Side-chain replacements in a minibinder against a bacterial MmgE/PrpD protein

The target was a bacterial MmgE/PrpD N-terminal domain-containing protein, possibly represented here by a single domain. The site consisted of a helix near its N-terminus, together with neighbouring helices and loops. All structures and binding effects described here were computed predictions, and none was measured in an experiment.

Target sequence: MAAKLVVLDTIGAILGGSNLPENVKLAQLAANTGGKGRSTLLGQPGSSTAVFAALSNATAGVSLEMDEGNRLGGGHAAIHVVPAALAIAEELGSSGKEFMESVIVAYEVTSRIGSGTVVKDTVHSHGTWGTIGSAVATAKLMNFDSDKIKTTINLAASMSPANTWTPCLEGATIRNLYPGRSGFQGIMAAHLTDCGFTGLEEGPFGYLL

Starting binder, 73 residues: MKYIEKLSEEDQEELEEEVEEFLEENPDSDFDTFDMSLLRFVIKILTKFSKKLGLDSHGEISEFLEEFLEEFF

Folding the sequences together gives this model.
Amino acid sequence: MAAKLVVLDTIGAILGGSNLPENVKLAQLAANTGGKGRSTLLGQPGSSTAVFAALSNATAGVSLEMDEGNRLGGGHAAIHVVPAALAIAEELGSSGKEFMESVIVAYEVTSRIGSGTVVKDTVHSHGTWGTIGSAVATAKLMNFDSDKIKTTINLAASMSPANTWTPCLEGATIRNLYPGRSGFQGIMAAHLTDCGFTGLEEGPFGYLL
Amino acid sequence: MKYIEKLSEEDQEELEEEVEEFLEENPDSDFDTFDMSLLRFVIKILTKFSKKLGLDSHGEISEFLEEFLEEFF
Repeated sequence: MAAKLVVLDTIGAILGGSNLPENVKLAQLAANTGGKGRSTLLGQPGSSTAVFAALSNATAGVSLEMDEGNRLGGGHAAIHVVPAALAIAEELGSSGKEFMESVIVAYEVTSRIGSGTVVKDTVHSHGTWGTIGSAVATAKLMNFDSDKIKTTINLAASMSPANTWTPCLEGATIRNLYPGRSGFQGIMAAHLTDCGFTGLEEGPFGYLL
Repeated sequence: MKYIEKLSEEDQEELEEEVEEFLEENPDSDFDTFDMSLLRFVIKILTKFSKKLGLDSHGEISEFLEEFLEEFF
């Protein structure tokens, strides 16, 4: 019940932001450069590969909240996870049940990472949990087993640098791209796991120093 | 019906016709099963009719979505 409402609310946010000038251009970039795919560019004509659709849609979905000065509360993980999960589910032809399960699992993992409970032993970072969330959703939809999901998490953690709040405070529109980047990089982390790449055993940032 | 009533009579008929066609093609679809066909249909409806209504905020689009689902599903 609650997860379905979060998904629908996220779709509403994407559609609300989809016609902003930068987001129209980003959707055009996705359609023209992102490759042929069947992942929907919400609010715009055409489709793209899952990676570029997630980039475009998540960026649109956060844009009105930044323009109004609002922050996503408990829904902040949703804008990182839902666009990626939707794009991958469309690409793979996943069932609605598989889609919803991927979102729920990704949200649970990102919530644990945010609290520092799960991450302290394997994955460590503030600001990387959105990328990890989209990576978990993708890996779940691709039917990875637990070992591959762990590898995917470790890759995703290294692929997303820590963000600062400075762009939000200065009004720089790069902040709107953070969820788009999370979707893009999380999907790629799952694909790179399939290519045979591995991540750091204890997760990202800090422990290598 | 806060939003649907604001559509022109022609647009209301079009909305009803699209819902009828979807349900004819997807007779077992409902919100509780939450299949991908319903989700794609909802995206299509929101895209088309939010534009006709001039809705440009997250809150308004979400309210229209809730009204739409209550009315037809």

The binder met the site with its second and third helices and the loop preceding the second. Each mutant was made from the current lead, initially this starting design, and compared with it. Replacement positions always refer to the binder.

The first mutant, F to M at position 34, scored level with the current lead and was not kept. The loop phenylalanine had rested against target K4, V7, L8, F99 and M100. Methionine gave up V7 and F99, suggesting that a slimmer hydrophobic side chain was sufficient.

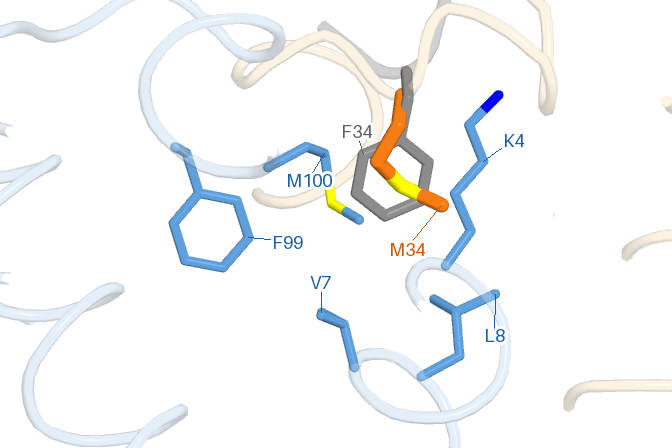
F to M at position 34 near target K4, V7, L8, F99 and M100, with the old side chain gray, the new one orange and target residues blue. In every panel, a dashed line is a polar contact in that particular model; the text follows the consensus of the predictions, so the two can differ.

F to G at position 31, with S to R at position 57, scored far below the current lead. Glycine lost the contacts of F31 with target K4 and L8, including a backbone hydrogen bond to K4, and R57 found no stable partner. Binder M36 and I61 also lost contacts. A more flexible loop may have contributed, but the replacements were not separated.

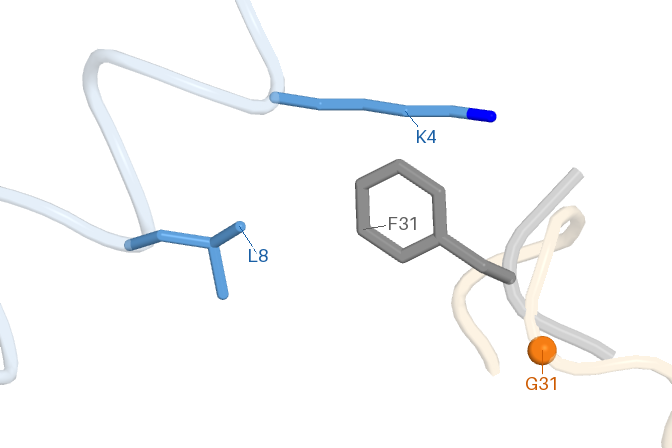
F to G at position 31, beside target K4 and L8.

A mutant combining F to M at position 34, D to N at position 56 and L to M at position 65 scored above the current lead and replaced it. M34 touched only target K4 and L8, N56 still grazed target G16 and L64, and M65 lay against target L8 as leucine had. With no new partners, the contacts did not explain the gain.

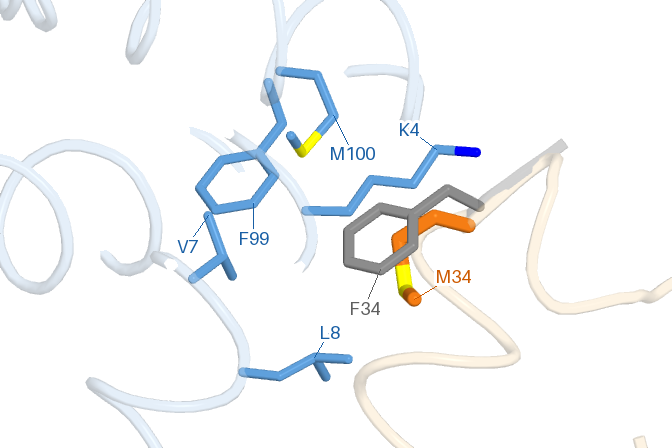
F to M at position 34, with target K4, V7, L8, F99 and M100.

L to I at position 39 left the standing unchanged and was set aside. This second-helix residue kept its contact with target F99 but lost target I11, apparently at little cost.

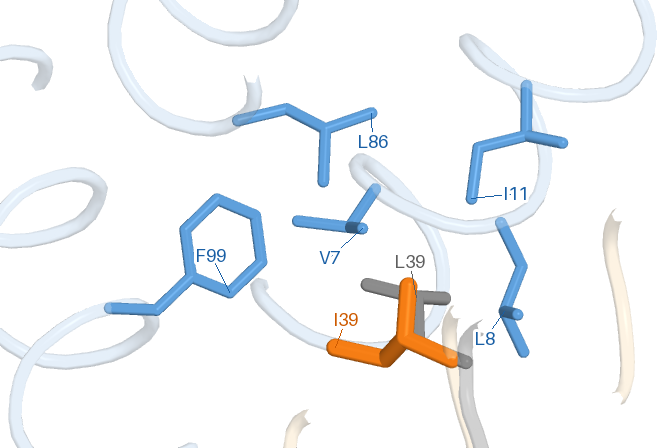
L to I at position 39, among target V7, L8, I11, L86 and F99.

S to T at position 62, in the third helix, also tied with the current lead and was not adopted. Both small hydroxyl side chains only brushed target D9 and G12.

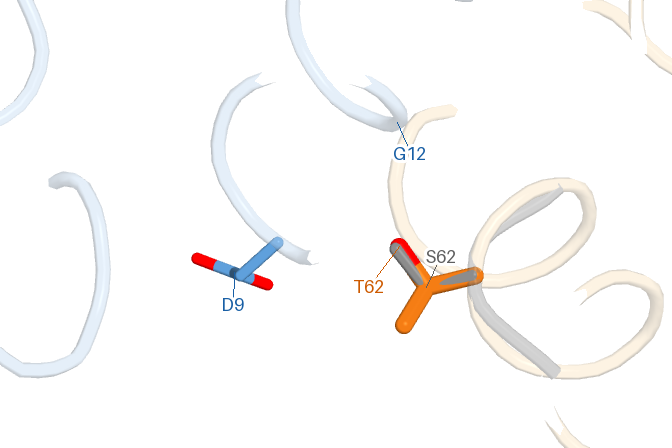
S to T at position 62, near target D9 and G12.

Pairing D to S at position 35 with S to T at position 62 gave a mutant that scored above the current lead, and both were carried forward. The light contacts were unchanged, position 35 with target G96 and position 62 with target D9 and G12. Since T62 alone had been neutral, removing the loop's charge at 35 may have helped, by itself or together with T62.

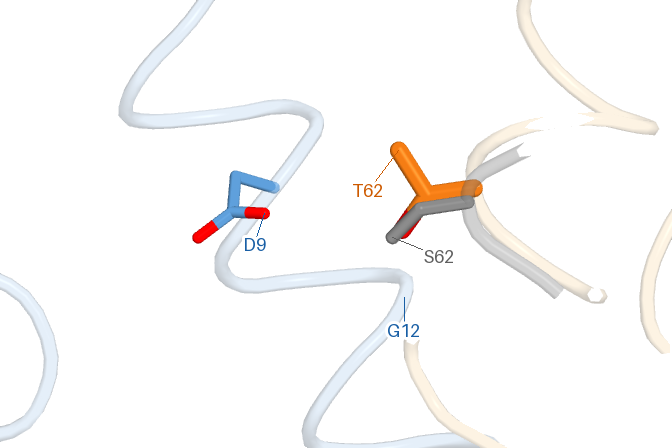
S to T at position 62, shown with target D9 and G12.

With F to E at position 31, L to F at position 39 and H to Q at position 58, the design fell far below the current lead. Q58 preserved the histidine's hydrogen bonds to target D9, and F39 added target L8. E31, however, lost target M1 and L8, while binder M34 also left L8. A charge beside this hydrophobic surface was a plausible but unisolated cause.

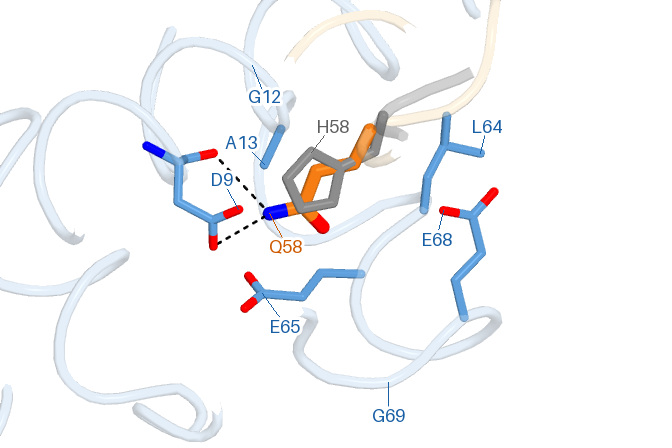
H to Q at position 58, with target D9, G12 and A13 among the residues drawn.

F to P at position 31, M to K at position 36 and R to M at position 40 together scored far below the current lead. Proline lost target M1 and L8, and binder D32 lost its hydrogen bond to target K4. Where M36 had nestled against target A89, S95, G96 and F99, lysine merely skimmed target residues 93 to 96. M40 still touched target E90 but could not form the salt bridge. Any of these losses could have mattered.

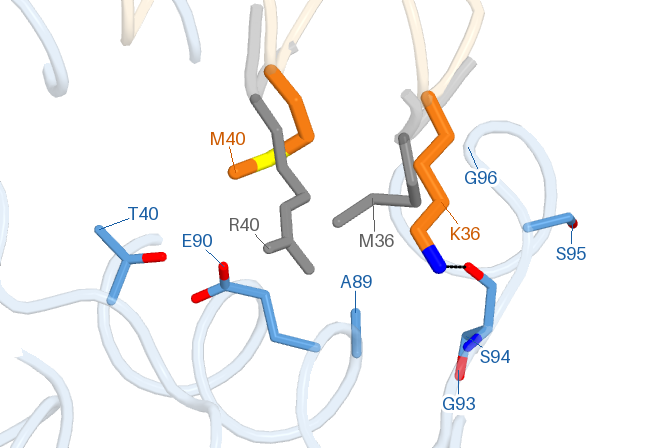
M to K at position 36 and R to M at position 40, near target A89, E90, S95 and G96.

The mutant carrying D to H at position 32, S to D at position 35 and M to Y at position 65 landed far below the current lead. H32 retained the backbone hydrogen bond to target K4, and Y65 added hydrogen bonds to the backbone of target L8 and D9. Binder M36 lost target A89. The bulky ring or the restored charge at 35 may have outweighed the new bonds.

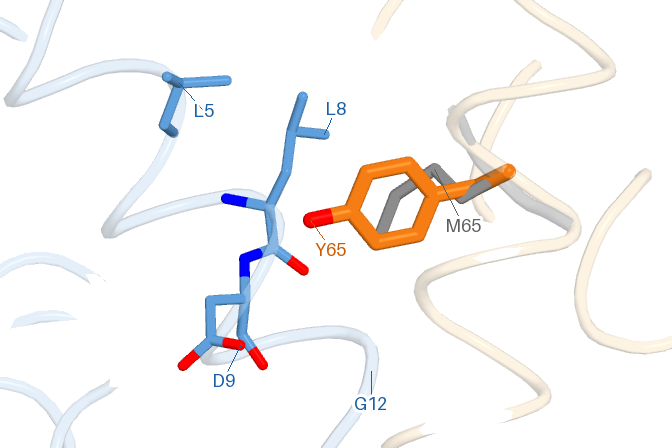
M to Y at position 65, beside target L5, L8, D9 and G12.

D to E at position 32 plus T to V at position 47 scored below the current lead. The backbone hydrogen bond from position 32 to target K4 survived. Threonine had fitted against the target's loop at G43, whereas valine only grazed G43 and L15, so a looser fit there was a possible cause.

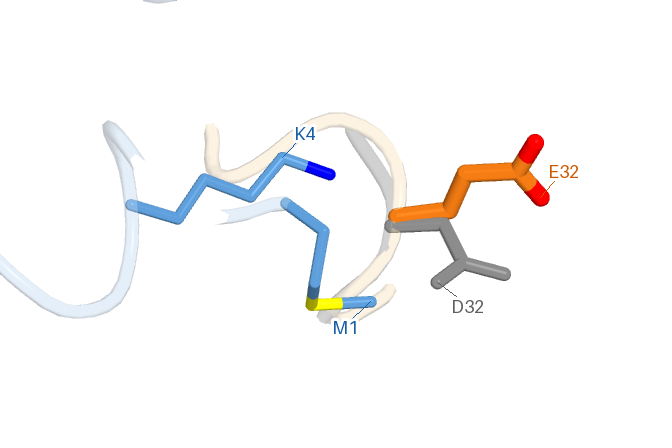
D to E at position 32, near target M1 and K4.

L to M at position 46 scored above the current lead and took its place. This second-helix residue stayed against target L15, and binder M65 gained contact with target I11. The flexible, unbranched methionine may have let the helices settle more closely on the target.

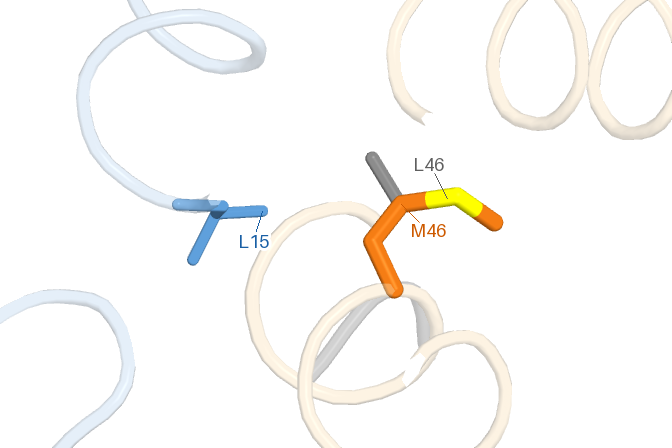
L to M at position 46, next to target L15.

D to G at position 30 made no clear difference and was not retained. Neither residue at this loop position engaged the target consistently, although binder F31 gained contact with target K4.

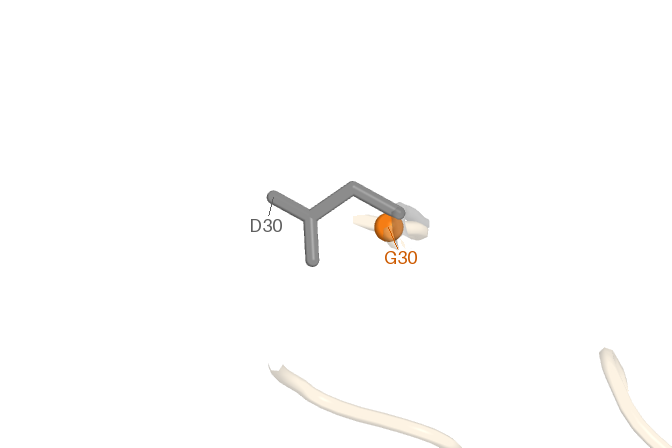
D to G at position 30, with no target residue close enough to draw.

I to Q at position 61 dropped the design below the current lead. Glutamine kept target L15 and added G12, and binder T62 gained a hydrogen bond to target D9. Despite these additions, a polar amide probably suited the nonpolar surface at L15 less well than isoleucine.

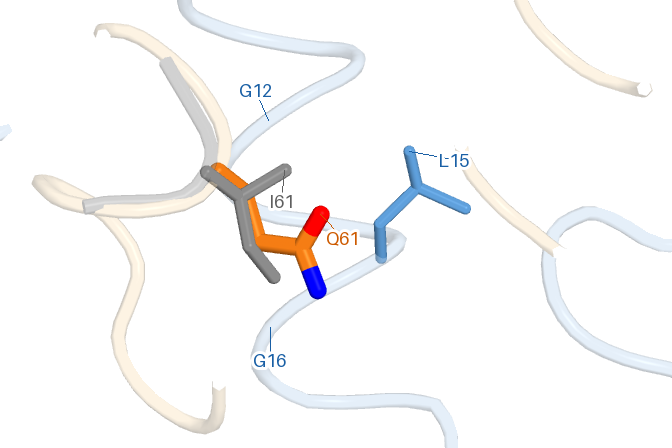
I to Q at position 61, alongside target G12, L15 and G16.

The mutant with R to Q at position 40 scored on a par with the current lead, which stayed. A hydrogen bond to target E90 replaced the salt bridge, suggesting that a neutral polar partner was enough.

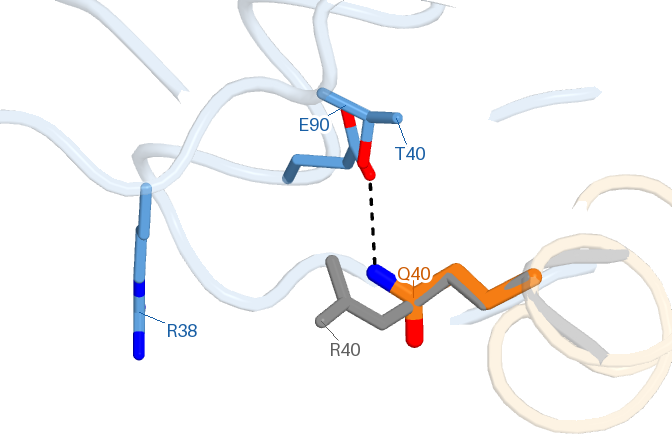
R to Q at position 40, with target R38, T40 and E90.

S to Q at position 35, I to K at position 43 and M to F at position 65 scored far below the current lead. The binder could not be placed reliably, so its new contacts were unknown. I43 had lain against target I11 and L42, and M65 against target L8 and I11. A charge or a rigid ring could have disrupted this hydrophobic region.

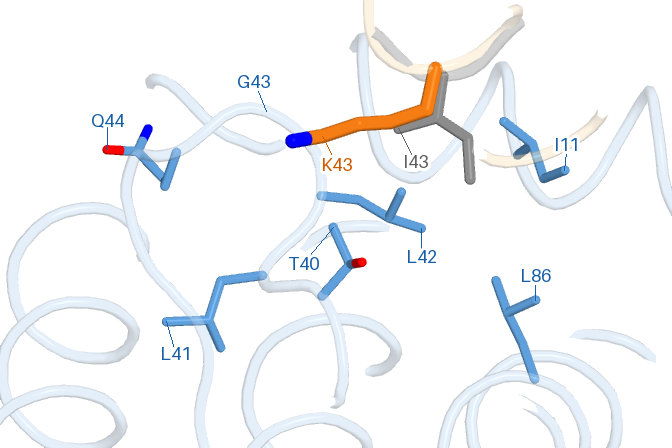
I to K at position 43, with target I11, L42 and L86 among the residues drawn.

E to K at position 21, D to E at position 32 and L to I at position 39 roughly matched the current lead and were not kept. Position 21 remained off the interface, E32 held the backbone hydrogen bond to target K4, and I39 stayed on target F99. This tolerance of E32 pointed toward V47 as the cause of the earlier drop.

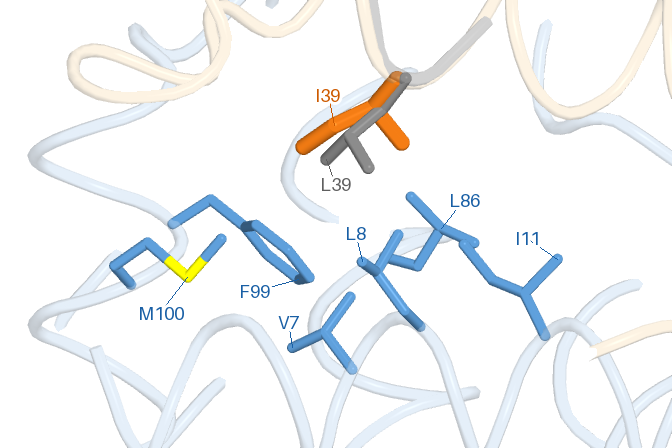
L to I at position 39, with target V7, L8, I11, L86, F99 and M100.

For L to K at position 23, the result was another tie, leaving the current lead in place. This first-helix position had no lasting target contact, and the separation of binder M34 from target M100 had no evident cost.

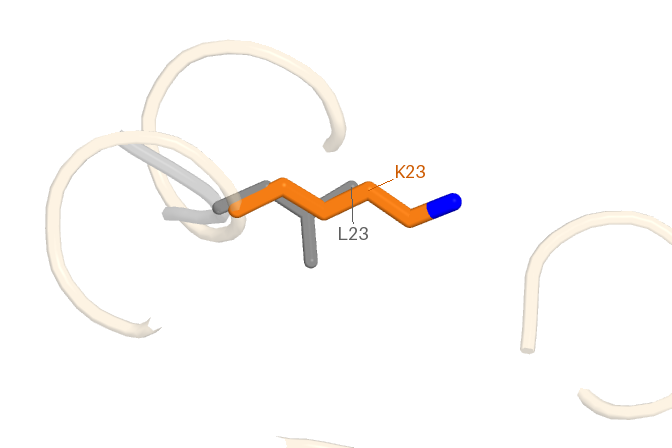
L to K at position 23, with no target residue within drawing range.

F to L at position 31, with L to I at position 39, scored about even with the current lead and was not adopted. I39 again met target F99. L31 lost target M1 and L8 but formed a backbone hydrogen bond to target K4. The aromatic ring thus seemed dispensable, and losing its contacts could not alone explain the earlier declines.

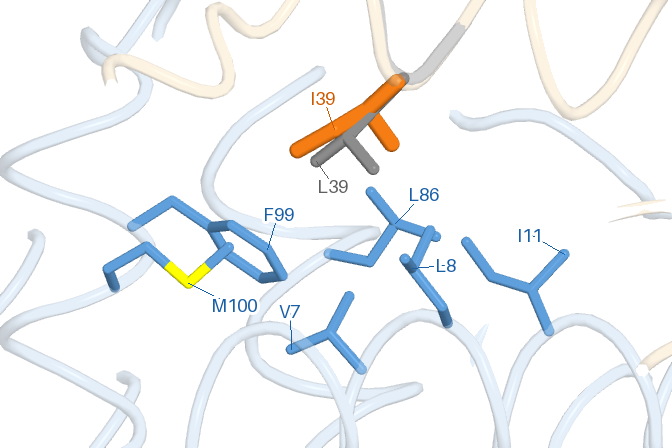
L to I at position 39, surrounded by target V7, L8, I11, L86, F99 and M100.

The best design carried M34, S35, M46, N56, T62 and M65. It scored far above the start, and its interface was predicted with confidence.

Final binder: MKYIEKLSEEDQEELEEEVEEFLEENPDSDFDTMSMSLLRFVIKIMTKFSKKLGLNSHGEITEFMEEFLEEFF

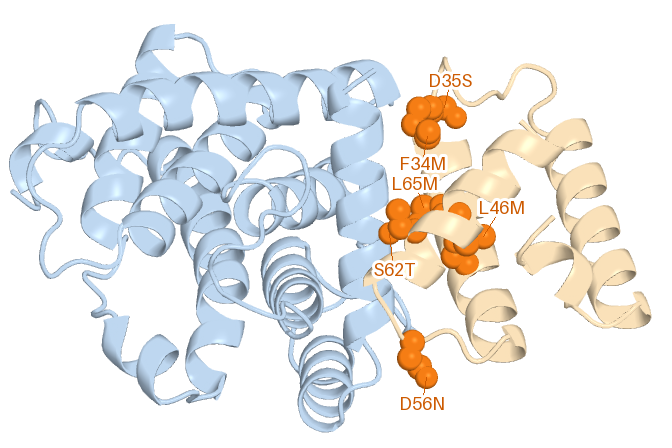
The final complex, with the target pale blue, the binder pale orange and side chains that differ from the start as orange spheres.

The predictions favored a largely hydrophobic binder face. Binder F31, M34, M65 and L69 gathered around target L8, while I43, M46 and I61 covered target I11, L42 and L15. M36 and L39 met target F99, with M36 extending to A89, S95 and G96. Methionine was preferred to leucine at 46, and F or M at 34, L or I at 39 and F or L at 31 all served.

Among the polar positions, the favored design kept binder H58 hydrogen bonded to target D9, the backbone of position 32 bonded to target K4, and T47 against target G43. Either R or Q at 40 suited target E90, and a small neutral residue appeared preferable at 35.

The predictions argued against glutamine at 61. Less certainly, because these replacements came in combinations, they disfavored G, E or P at 31, lysine at 36 or 43, valine at 47 and aromatic rings at 65. Extra hydrogen bonds were no guarantee of stronger predicted binding.